The target is a non-canonical purine NTP pyrophosphatase from a Euryarchaeota archaeon.

Target sequence, possibly one domain of the protein: MSLEHLDVGVDSPMFMIRKLRFVTSNVGKLAEAQDFLLPAGLTVEGVSRDIILQVVEPQSPSLKTISSSKLEQVLSLFDDDGVPTFVEDAGLFIEAWGGFPGPFSSFAHSTLGCSGLISLMRGLSDRRAHFKAVIAMHLDGQTHHFEGRIDGSIAQSIDGDEGFGFDPIFIPEGESSTFARLGDSYKRRHSHRTRALENLLRLLVQDE

Starting minibinder: PSIADLFKLFQEYYEYLEASGADDFDFDRFAELMDEFGIDDDDFDIDDLEASVDDDESAIDKLLRVFAVMLERLAQ

Predicted structure:
């Protein structure tokens, strides 16, 4: 730790932050955030089902718009207790399909599933894809956005049983196995979500 | 039709709903957009798509249901 951090920390509430609130219905997303931020001394808490049920997932072609809308809804439900609060929207983008499903990944997963998506990709040579996440966080009366992306490809077949969503069909760049085969310990350190969380953490602990 | 074409069709109709503020799904206009993307009755019958939605659904929910039907048929 440098003296520059200590000097900035005296004037910045970010160095006093020990707890964050992550509003999500997805236990996998919550677990990823908890595992990533705990070594930095940050406790990530979820919220009750009653609160989750009051947040309407908007339909939009923009992850940033969705994350922003979710955050606004969440903030209307809480008295400001000083705990930084964030939400996240993420999706799988397939290059040959102009980015589909993208922000509509939950819809695509609930309708097509991994098997349907694999079937639709049968015979395609261009299998490039990426996962992207956008976090929206309220801190000290301000909204911040953090993006994370990991490039890869769509597998020829479903593989692995860890993780969630389209993890069984996505092979991250530099690997030969899907997220679901590589497992939760890999994904919680090497994902679009952890890359977005790195930028969030940089805001909280680094001074520029 | 490709998934990319269907996705563009979906996005174009979504933008129309946002711009117009329409509260119901206009199947005539959707069919016109289908034609613009080269998607015709041989690919998808508009009457079958119309039958796939419930009258009490919002315009956005109808769009998503229509899109789901189209995707499921391509997956087969």
């Amino acid at each position: 730790m440098s003296l520059e951090h200590l000097d900035v920390g005296v004037d910045s509430p970010m160095f006093m932050i020990r707890k964050l609130r992550f509003v999500t219905s997805n236990v996998g997303k919550l677990a990823e955030a908890q595992d990533f931020l705990l070594p930095a001394g940050l406790t990530v808490e979820g919220v009750s089902r009653d609160i989750i049920l009051q947040v309407v997932e908007p339909q939009s072609p923009s992850l940033k718009t969705i994350s922003s809308s979710k955050l606004e809804q969440v903030l209307s439900l809480f008295d400001d207790d000083g705990v930084p609060t964030f939400v996240e929207d993420a999706g799988l983008f397939i290059e040959a399909w102009g980015g589909f499903p993208g922000p509509f990944s939950s819809f695509a997963h609930s309708t097509l599933g991994c098997s349907g998506l694999i079937s639709l990709m049968r015979g395609l040579s261009d299998r490039r894809a990426h996962f992207k996440a956008v976090i929206a966080m309220h801190l000290d009366g301000q909204t911040h956005h953090f993006e994370g992306r990991i490039d890869g490809s769509i597998a020829q077949s479903i593989d692995g049983d860890e993780g969630f969503g389209f993890d069984p069909i996505f092979i991250p760049e530099g690997e030969s196995s899907t997220f679901a085969r590589l497992g939760d310990s890999y994904k919680r350190r090497h994902s679009h979500r952890t890359r977005a969380l790195e930028n969030l953490l940089r805001l909280l602990v680094q001074d520029e | 039709p490709s998934i990319a074409d269907l996705f563009k069709l979906f996005q174009e109709y979504y933008e129309y709903l946002e711009a117009s503020g329409a509260d119901d799904f206009d199947f005539d206009r959707f069919a016109e957009l289908m034609d613009e993307f080269g998607i015709d009755d041989d690919d998808f019958d508009i009457d079958d798509l119309e039958a796939s939605v419930d009258d009490d659904e919002s315009a956005i929910d109808k769009l998503l249901r229509v899109f789901a039907v189209m995707l499921e048929r391509l997956a087969q």

All structures and effects on binding here are computed, so they are plausible guesses rather than measurements.

## Step 1: position 71

What happens if the binder changes from L to Y at position 71, in helix 4?

Prediction: The change is predicted to be harmful. L71 rests against the target's F100 and L112, whereas the variant cannot be placed reliably. Tyrosine may be too bulky or polar for this greasy patch. L71 stays.

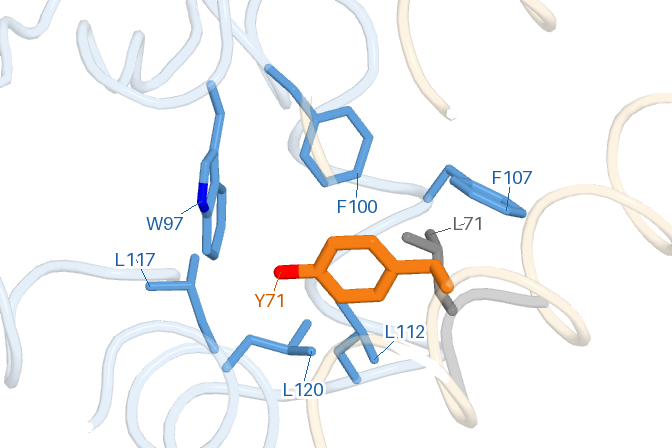
L to Y at position 71, overlaid on the parent's pose, with the old side chain gray, the new one orange and target residues, including F100 and L112, blue. Only one of the repeated predictions is pictured each time, with dashes for its possible hydrogen bonds; the text goes by what most predictions agree on, which may be fewer bonds.

## Step 2: positions 4, 7 and 71

How does the binder fare with A to V at position 4, F to A at position 7 and L to M at position 71?

Prediction: It is predicted to bind worse, and the parent sequence stands. In helix 1, A4 meets target W97, while F7 covers target G98, G99, F100 and F104. Losing that ring is a plausible cause, but the variant's placement is uncertain and no change is isolated.

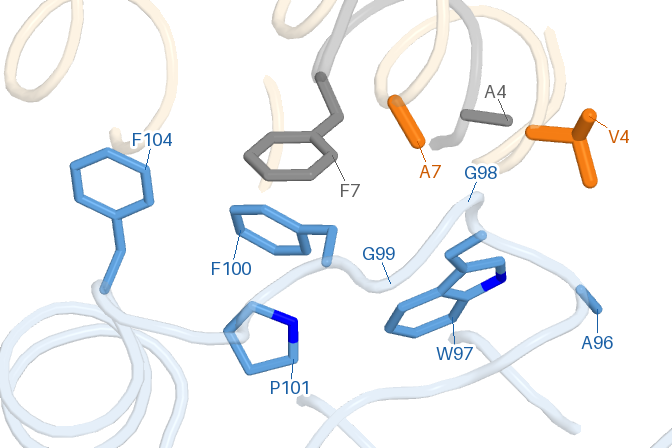
F to A at position 7 and A to V at position 4, near target W97, F100 and F104.

## Step 3: positions 14, 67 and 72

What follows from Y to P at position 14, F to I at position 67 and E to A at position 72?

Prediction: The combination is predicted to be harmful and is dropped. Y14 contacts target P61, F67 contacts target F100, and E72 grazes target T111 and L112. No dependable arrangement emerges afterward. Proline may disrupt helix 1, though the other changes could contribute.

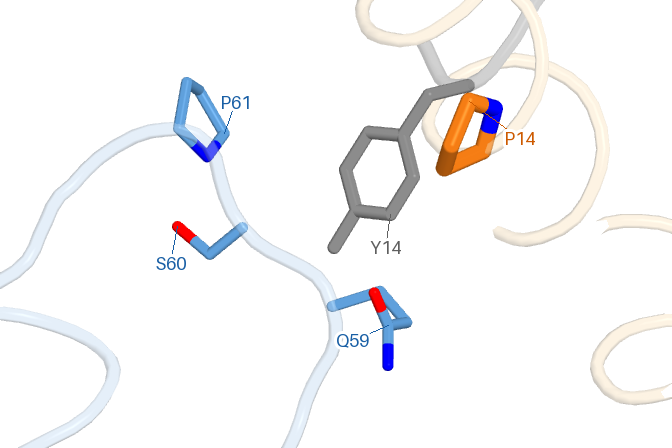
Y to P at position 14, beside target Q59, S60 and P61.

## Step 4: position 71

What does L to A at position 71 do?

Prediction: It is predicted to be harmless, with no gain, so L71 remains. Alanine still touches target L112 but no longer reaches F100, and binder F7 loses target G99. This site apparently tolerates a small side chain more readily than tyrosine.

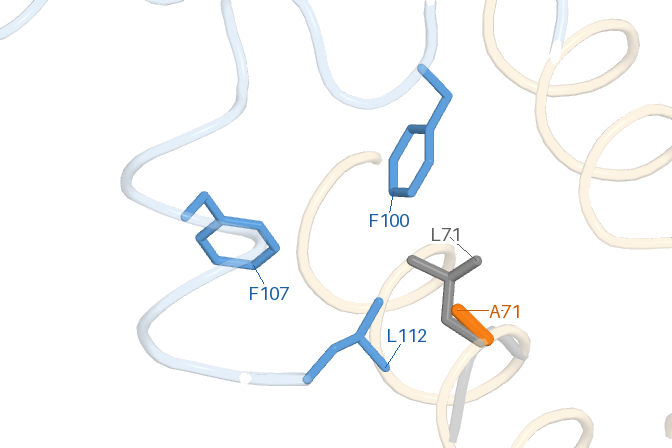
L to A at position 71, with target F100, F107 and L112.

## Step 5: positions 3 and 72

What is the effect of I to Y at position 3 with E to Y at position 72?

Prediction: This variant is predicted to bind worse, and neither change is kept. I3 nestles among target W97, F100 and L120, where tyrosine might not fit. Without a trustworthy model of the new complex, Y72 remains a suspect too.

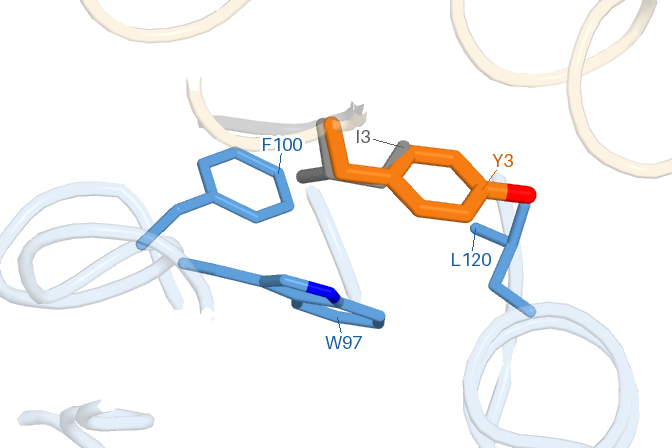
I to Y at position 3, overlaid on the parent's pose, with target W97, F100 and L120.

## Step 6: position 67

Does F to M at position 67, in helix 4, matter?

Prediction: Binding is predicted to stay about the same, and F67 is retained. Methionine contacts target F107 instead of F100, while binder F10 loses target F104. A flexible hydrophobic chain seems an adequate substitute for the ring.

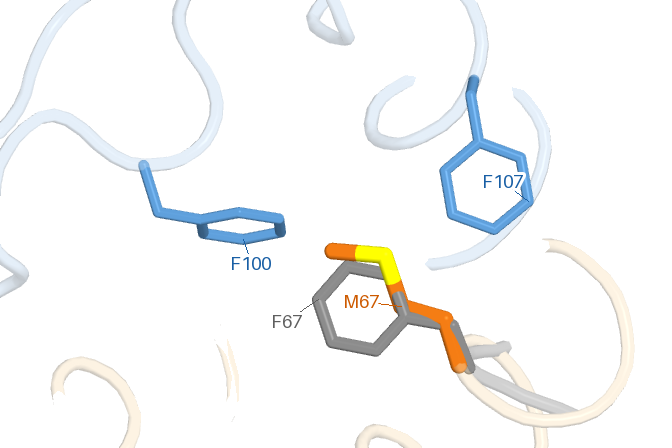
F to M at position 67, with target F100 and F107.

## Step 7: position 3

What comes of I to V at position 3, in helix 1?

Prediction: The variant is predicted to bind far better and becomes the parent sequence. Valine, one carbon smaller, keeps target W97 and L120 but gives up F100, and binder F7 loses target G99. It may fit more comfortably, although the contacts alone do not explain so large a gain.

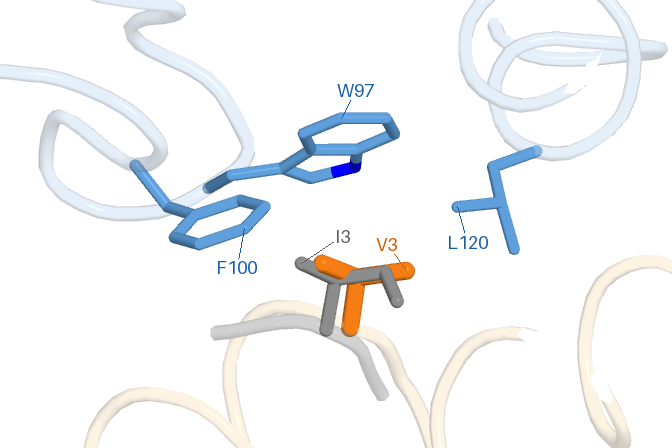
I to V at position 3, among target W97, F100 and L120.

## Step 8: positions 12 and 54

What about E to D at position 12 with D to E at position 54?

Prediction: The pair is predicted to be harmless but brings no advantage and is not adopted. Both changes preserve charge, and neither site, in helix 1 and a loop respectively, steadily contacts the target before or after.

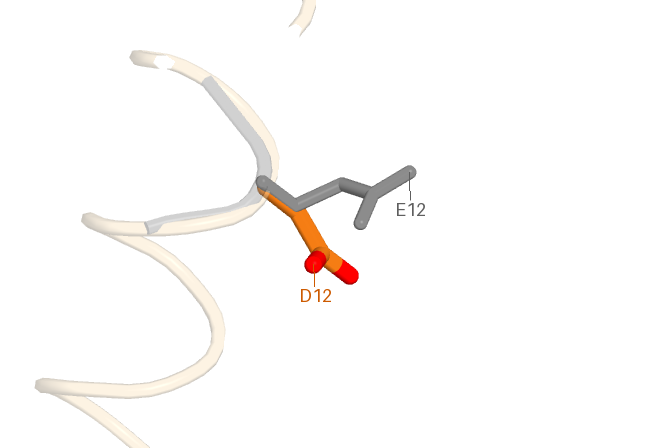
E to D at position 12, with no target residue close enough to draw.

## Step 9: positions 4 and 75

How do A to W at position 4 and A to L at position 75 affect binding?

Prediction: Together they are predicted to be very harmful, so the parent sequence stays. A4 only brushes target A96 and W97, whereas W4 hydrogen-bonds to the target's G98 backbone and lies against G99, F100 and F104. In helix 4, position 75 trades its backbone hydrogen bond to target S119 and its contact with L120 for W97.

The binder shifts. Despite some new contacts, V3 loses target L120, F7 loses target G98 and F10 loses target F104. The bulky tryptophan may be levering helix 1 out of place.

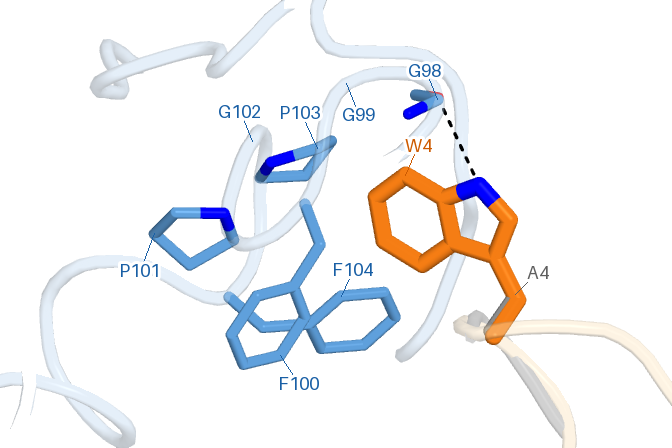
A to W at position 4, with the old binder overlaid on the new pose, near target G98, G99, F100 and F104.

## Step 10: position 7

What results from F to Y at position 7?

Prediction: This change is predicted to be helpful and is carried forward. The ring stays against target G98 and F100 but leaves F104. Its hydroxyl might suit a partly exposed loop surface, but no new hydrogen bond appears to explain the gain.

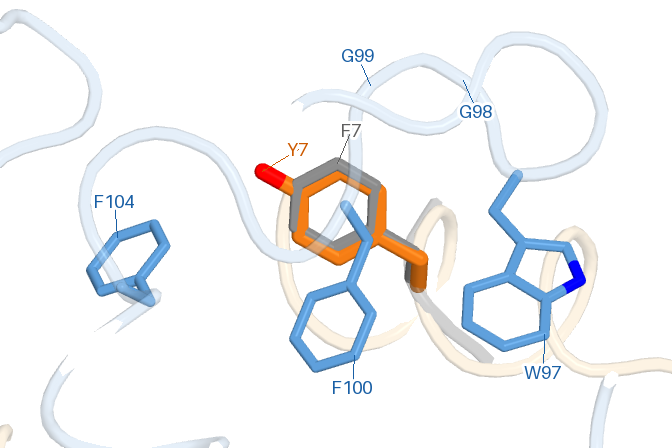
F to Y at position 7, beside target G98, F100 and F104.

## Step 11: positions 7, 10 and 14

What if helix 1 takes Y to N at position 7, F to Y at position 10 and Y to E at position 14?

Prediction: The binder is predicted to bind far worse, and all three are discarded. N7 keeps target F100 but loses G98, while Y10 preserves the contact with target F104. Y14 rests on target P61 and hydrogen-bonds to the Q59 backbone, but E14 hardly reaches Q59. Replacing two rings with smaller polar groups probably costs more than the contacts gained elsewhere repay.

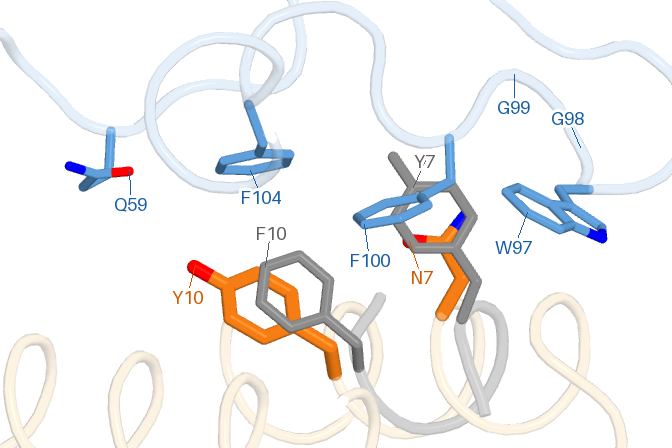
Y to N at position 7 and F to Y at position 10, near target G98, F100 and F104.

## Step 12: positions 41, 64 and 75

Where do D to S at position 41, L to F at position 64 and A to L at position 75 lead?

Prediction: The set is predicted to be helpful, and all three enter the parent sequence. Loop position 41 has no lasting target contact either way. F64, in helix 4, meets target Q59, F104 and F107 as leucine does, now offering a ring to the two aromatics. L75 loses the backbone hydrogen bond to target S119 but adds L112 and G116 to its L120 contact.

Binder V3, A4 and Y7 also gain target F100, W97 and F104, respectively. Fuller hydrophobic packing is a likely reason, though no single change can be credited. Since L75 is accommodated here, W4 looks the likelier culprit in step 9.

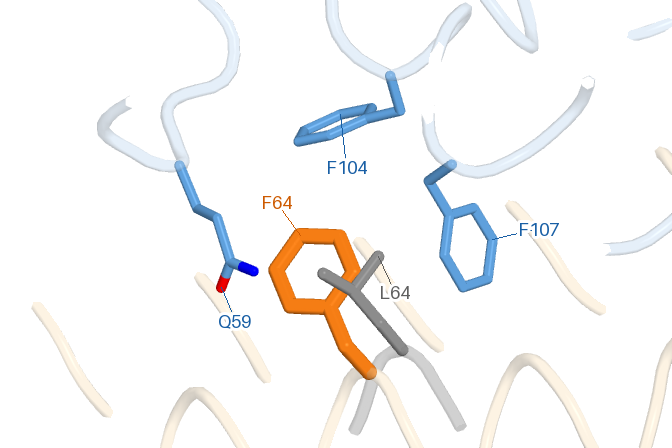
L to F at position 64, with target Q59, F104 and F107.

## Step 13: positions 14 and 72

How does the binder respond to Y to F at position 14 and E to L at position 72?

Prediction: It is predicted to bind better, and both changes are kept. F14 gives up the hydrogen bond to the target's Q59 backbone but lies against Q59 and P61. L72 touches target T111, as glutamate does, while L75 loses target L112. Nonpolar side chains may be easier to bury at these sites, but their separate contributions are unknown.

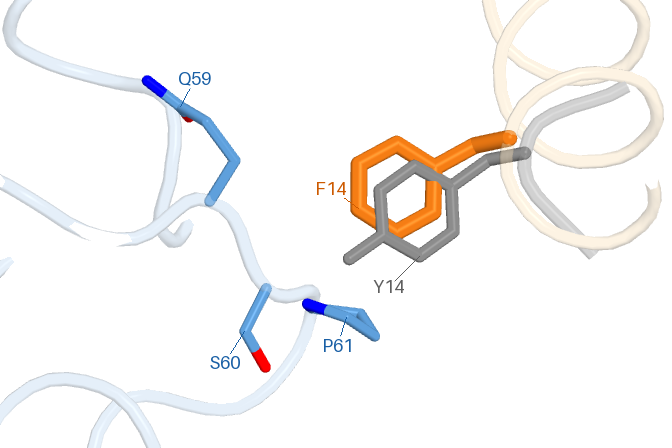
Y to F at position 14, beside target Q59, S60 and P61.

## Step 14: position 66

What does V to I at position 66 bring?

Prediction: The change is predicted to be neutral, and V66 stays. Neither side chain at this helix 4 site consistently engages the target. Binder F14 picks up target S60 without evident benefit.

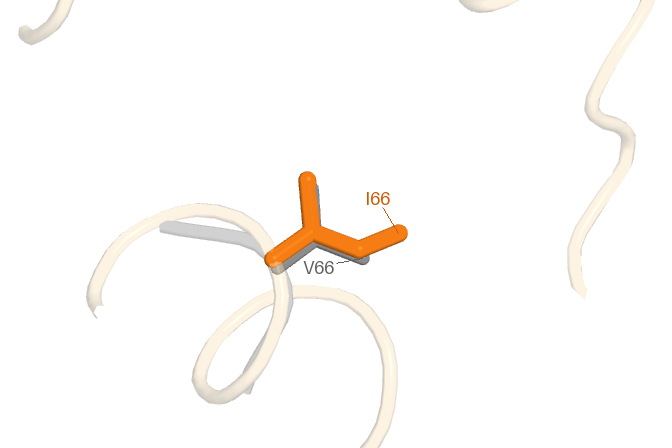
V to I at position 66, with no target residue near enough to show.

## Step 15: positions 37, 39 and 59

What happens with F to N at position 37, I to V at position 39 and A to P at position 59?

Prediction: The variant is predicted to bind about as well as the parent sequence, which is retained. These sites, in helix 2, a loop and helix 4, lack stable target contacts before and after. That may explain the tolerance, though it does not show that folding is unaffected.

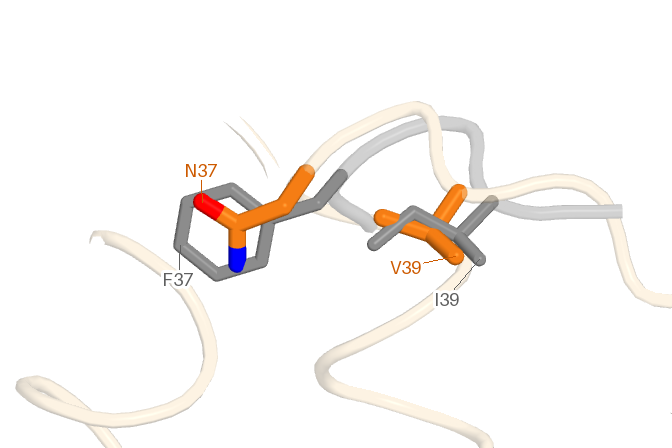
F to N at position 37 and I to V at position 39, with no target residue in range.

## Step 16: positions 10 and 71

What is the effect of F to M at position 10 with L to V at position 71?

Prediction: The pair is predicted to be very harmful and is rejected. M10 still meets target F104, but V71 keeps only target L112, losing F100 and F107. Binder F67 also loses target F107, and L72 swaps target T111 for L112.

Because alanine at position 71 is tolerated in step 4, on an earlier parent sequence, smaller size alone is a doubtful explanation. Valine's poorer fit to helices or the missing ring at position 10 may matter.

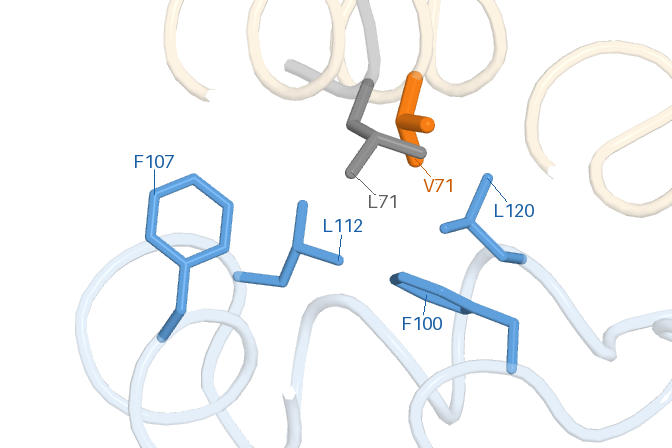
L to V at position 71, with target F100, F107 and L112.

## What the target wants

The best design comes from step 13: PSVADLYKLFQEYFEYLEASGADDFDFDRFAELMDEFGIDSDDFDIDDLEASVDDDESAIDKLFRVFAVMLLRLLQ

It carries V3, Y7, F14, S41, F64, L72 and L75, and is predicted to bind far better than the start, with a confidently modelled interface.

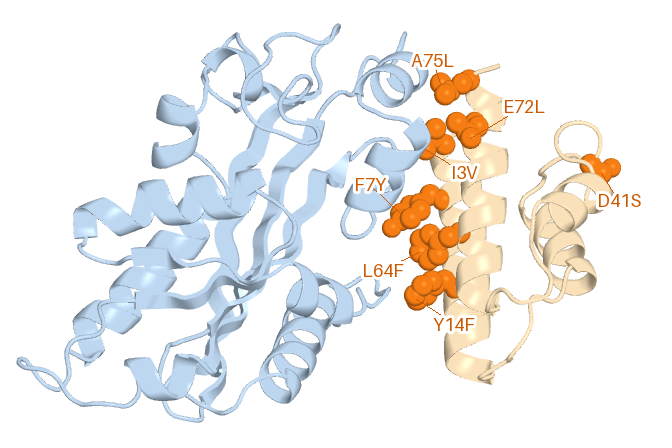
The final complex, with the target pale blue, the binder pale orange and side chains that differ from the start as orange spheres.

The predictions favor a largely hydrophobic face built from helices 1 and 4. On helix 1, they favor compact V3 against target W97, F100 and L120, with small A4 beside W97. Aromatic rings cover the target's loops: Y7 on G98, F100 and F104, F10 on F104, and F14 on Q59 and P61.

On helix 4, the favored design sets F64, F67, A68 and L71 around target F107, with L72 on target T111 and L74 and L75 on target L120. Methionine at position 67 and alanine at 71 are each tolerated in the starting design. The support for F14, F64, L72 and L75 comes only from combined changes.

The predictions argue against tyrosine at position 71 and, less certainly because the changes come in groups, against bulky rings at 3 or 4, valine at 71, and removing the rings at 7, 10 or 14. Changes confined to sites off the interface make little difference, and well-fitting nonpolar surface appears to count for more than an extra hydrogen bond.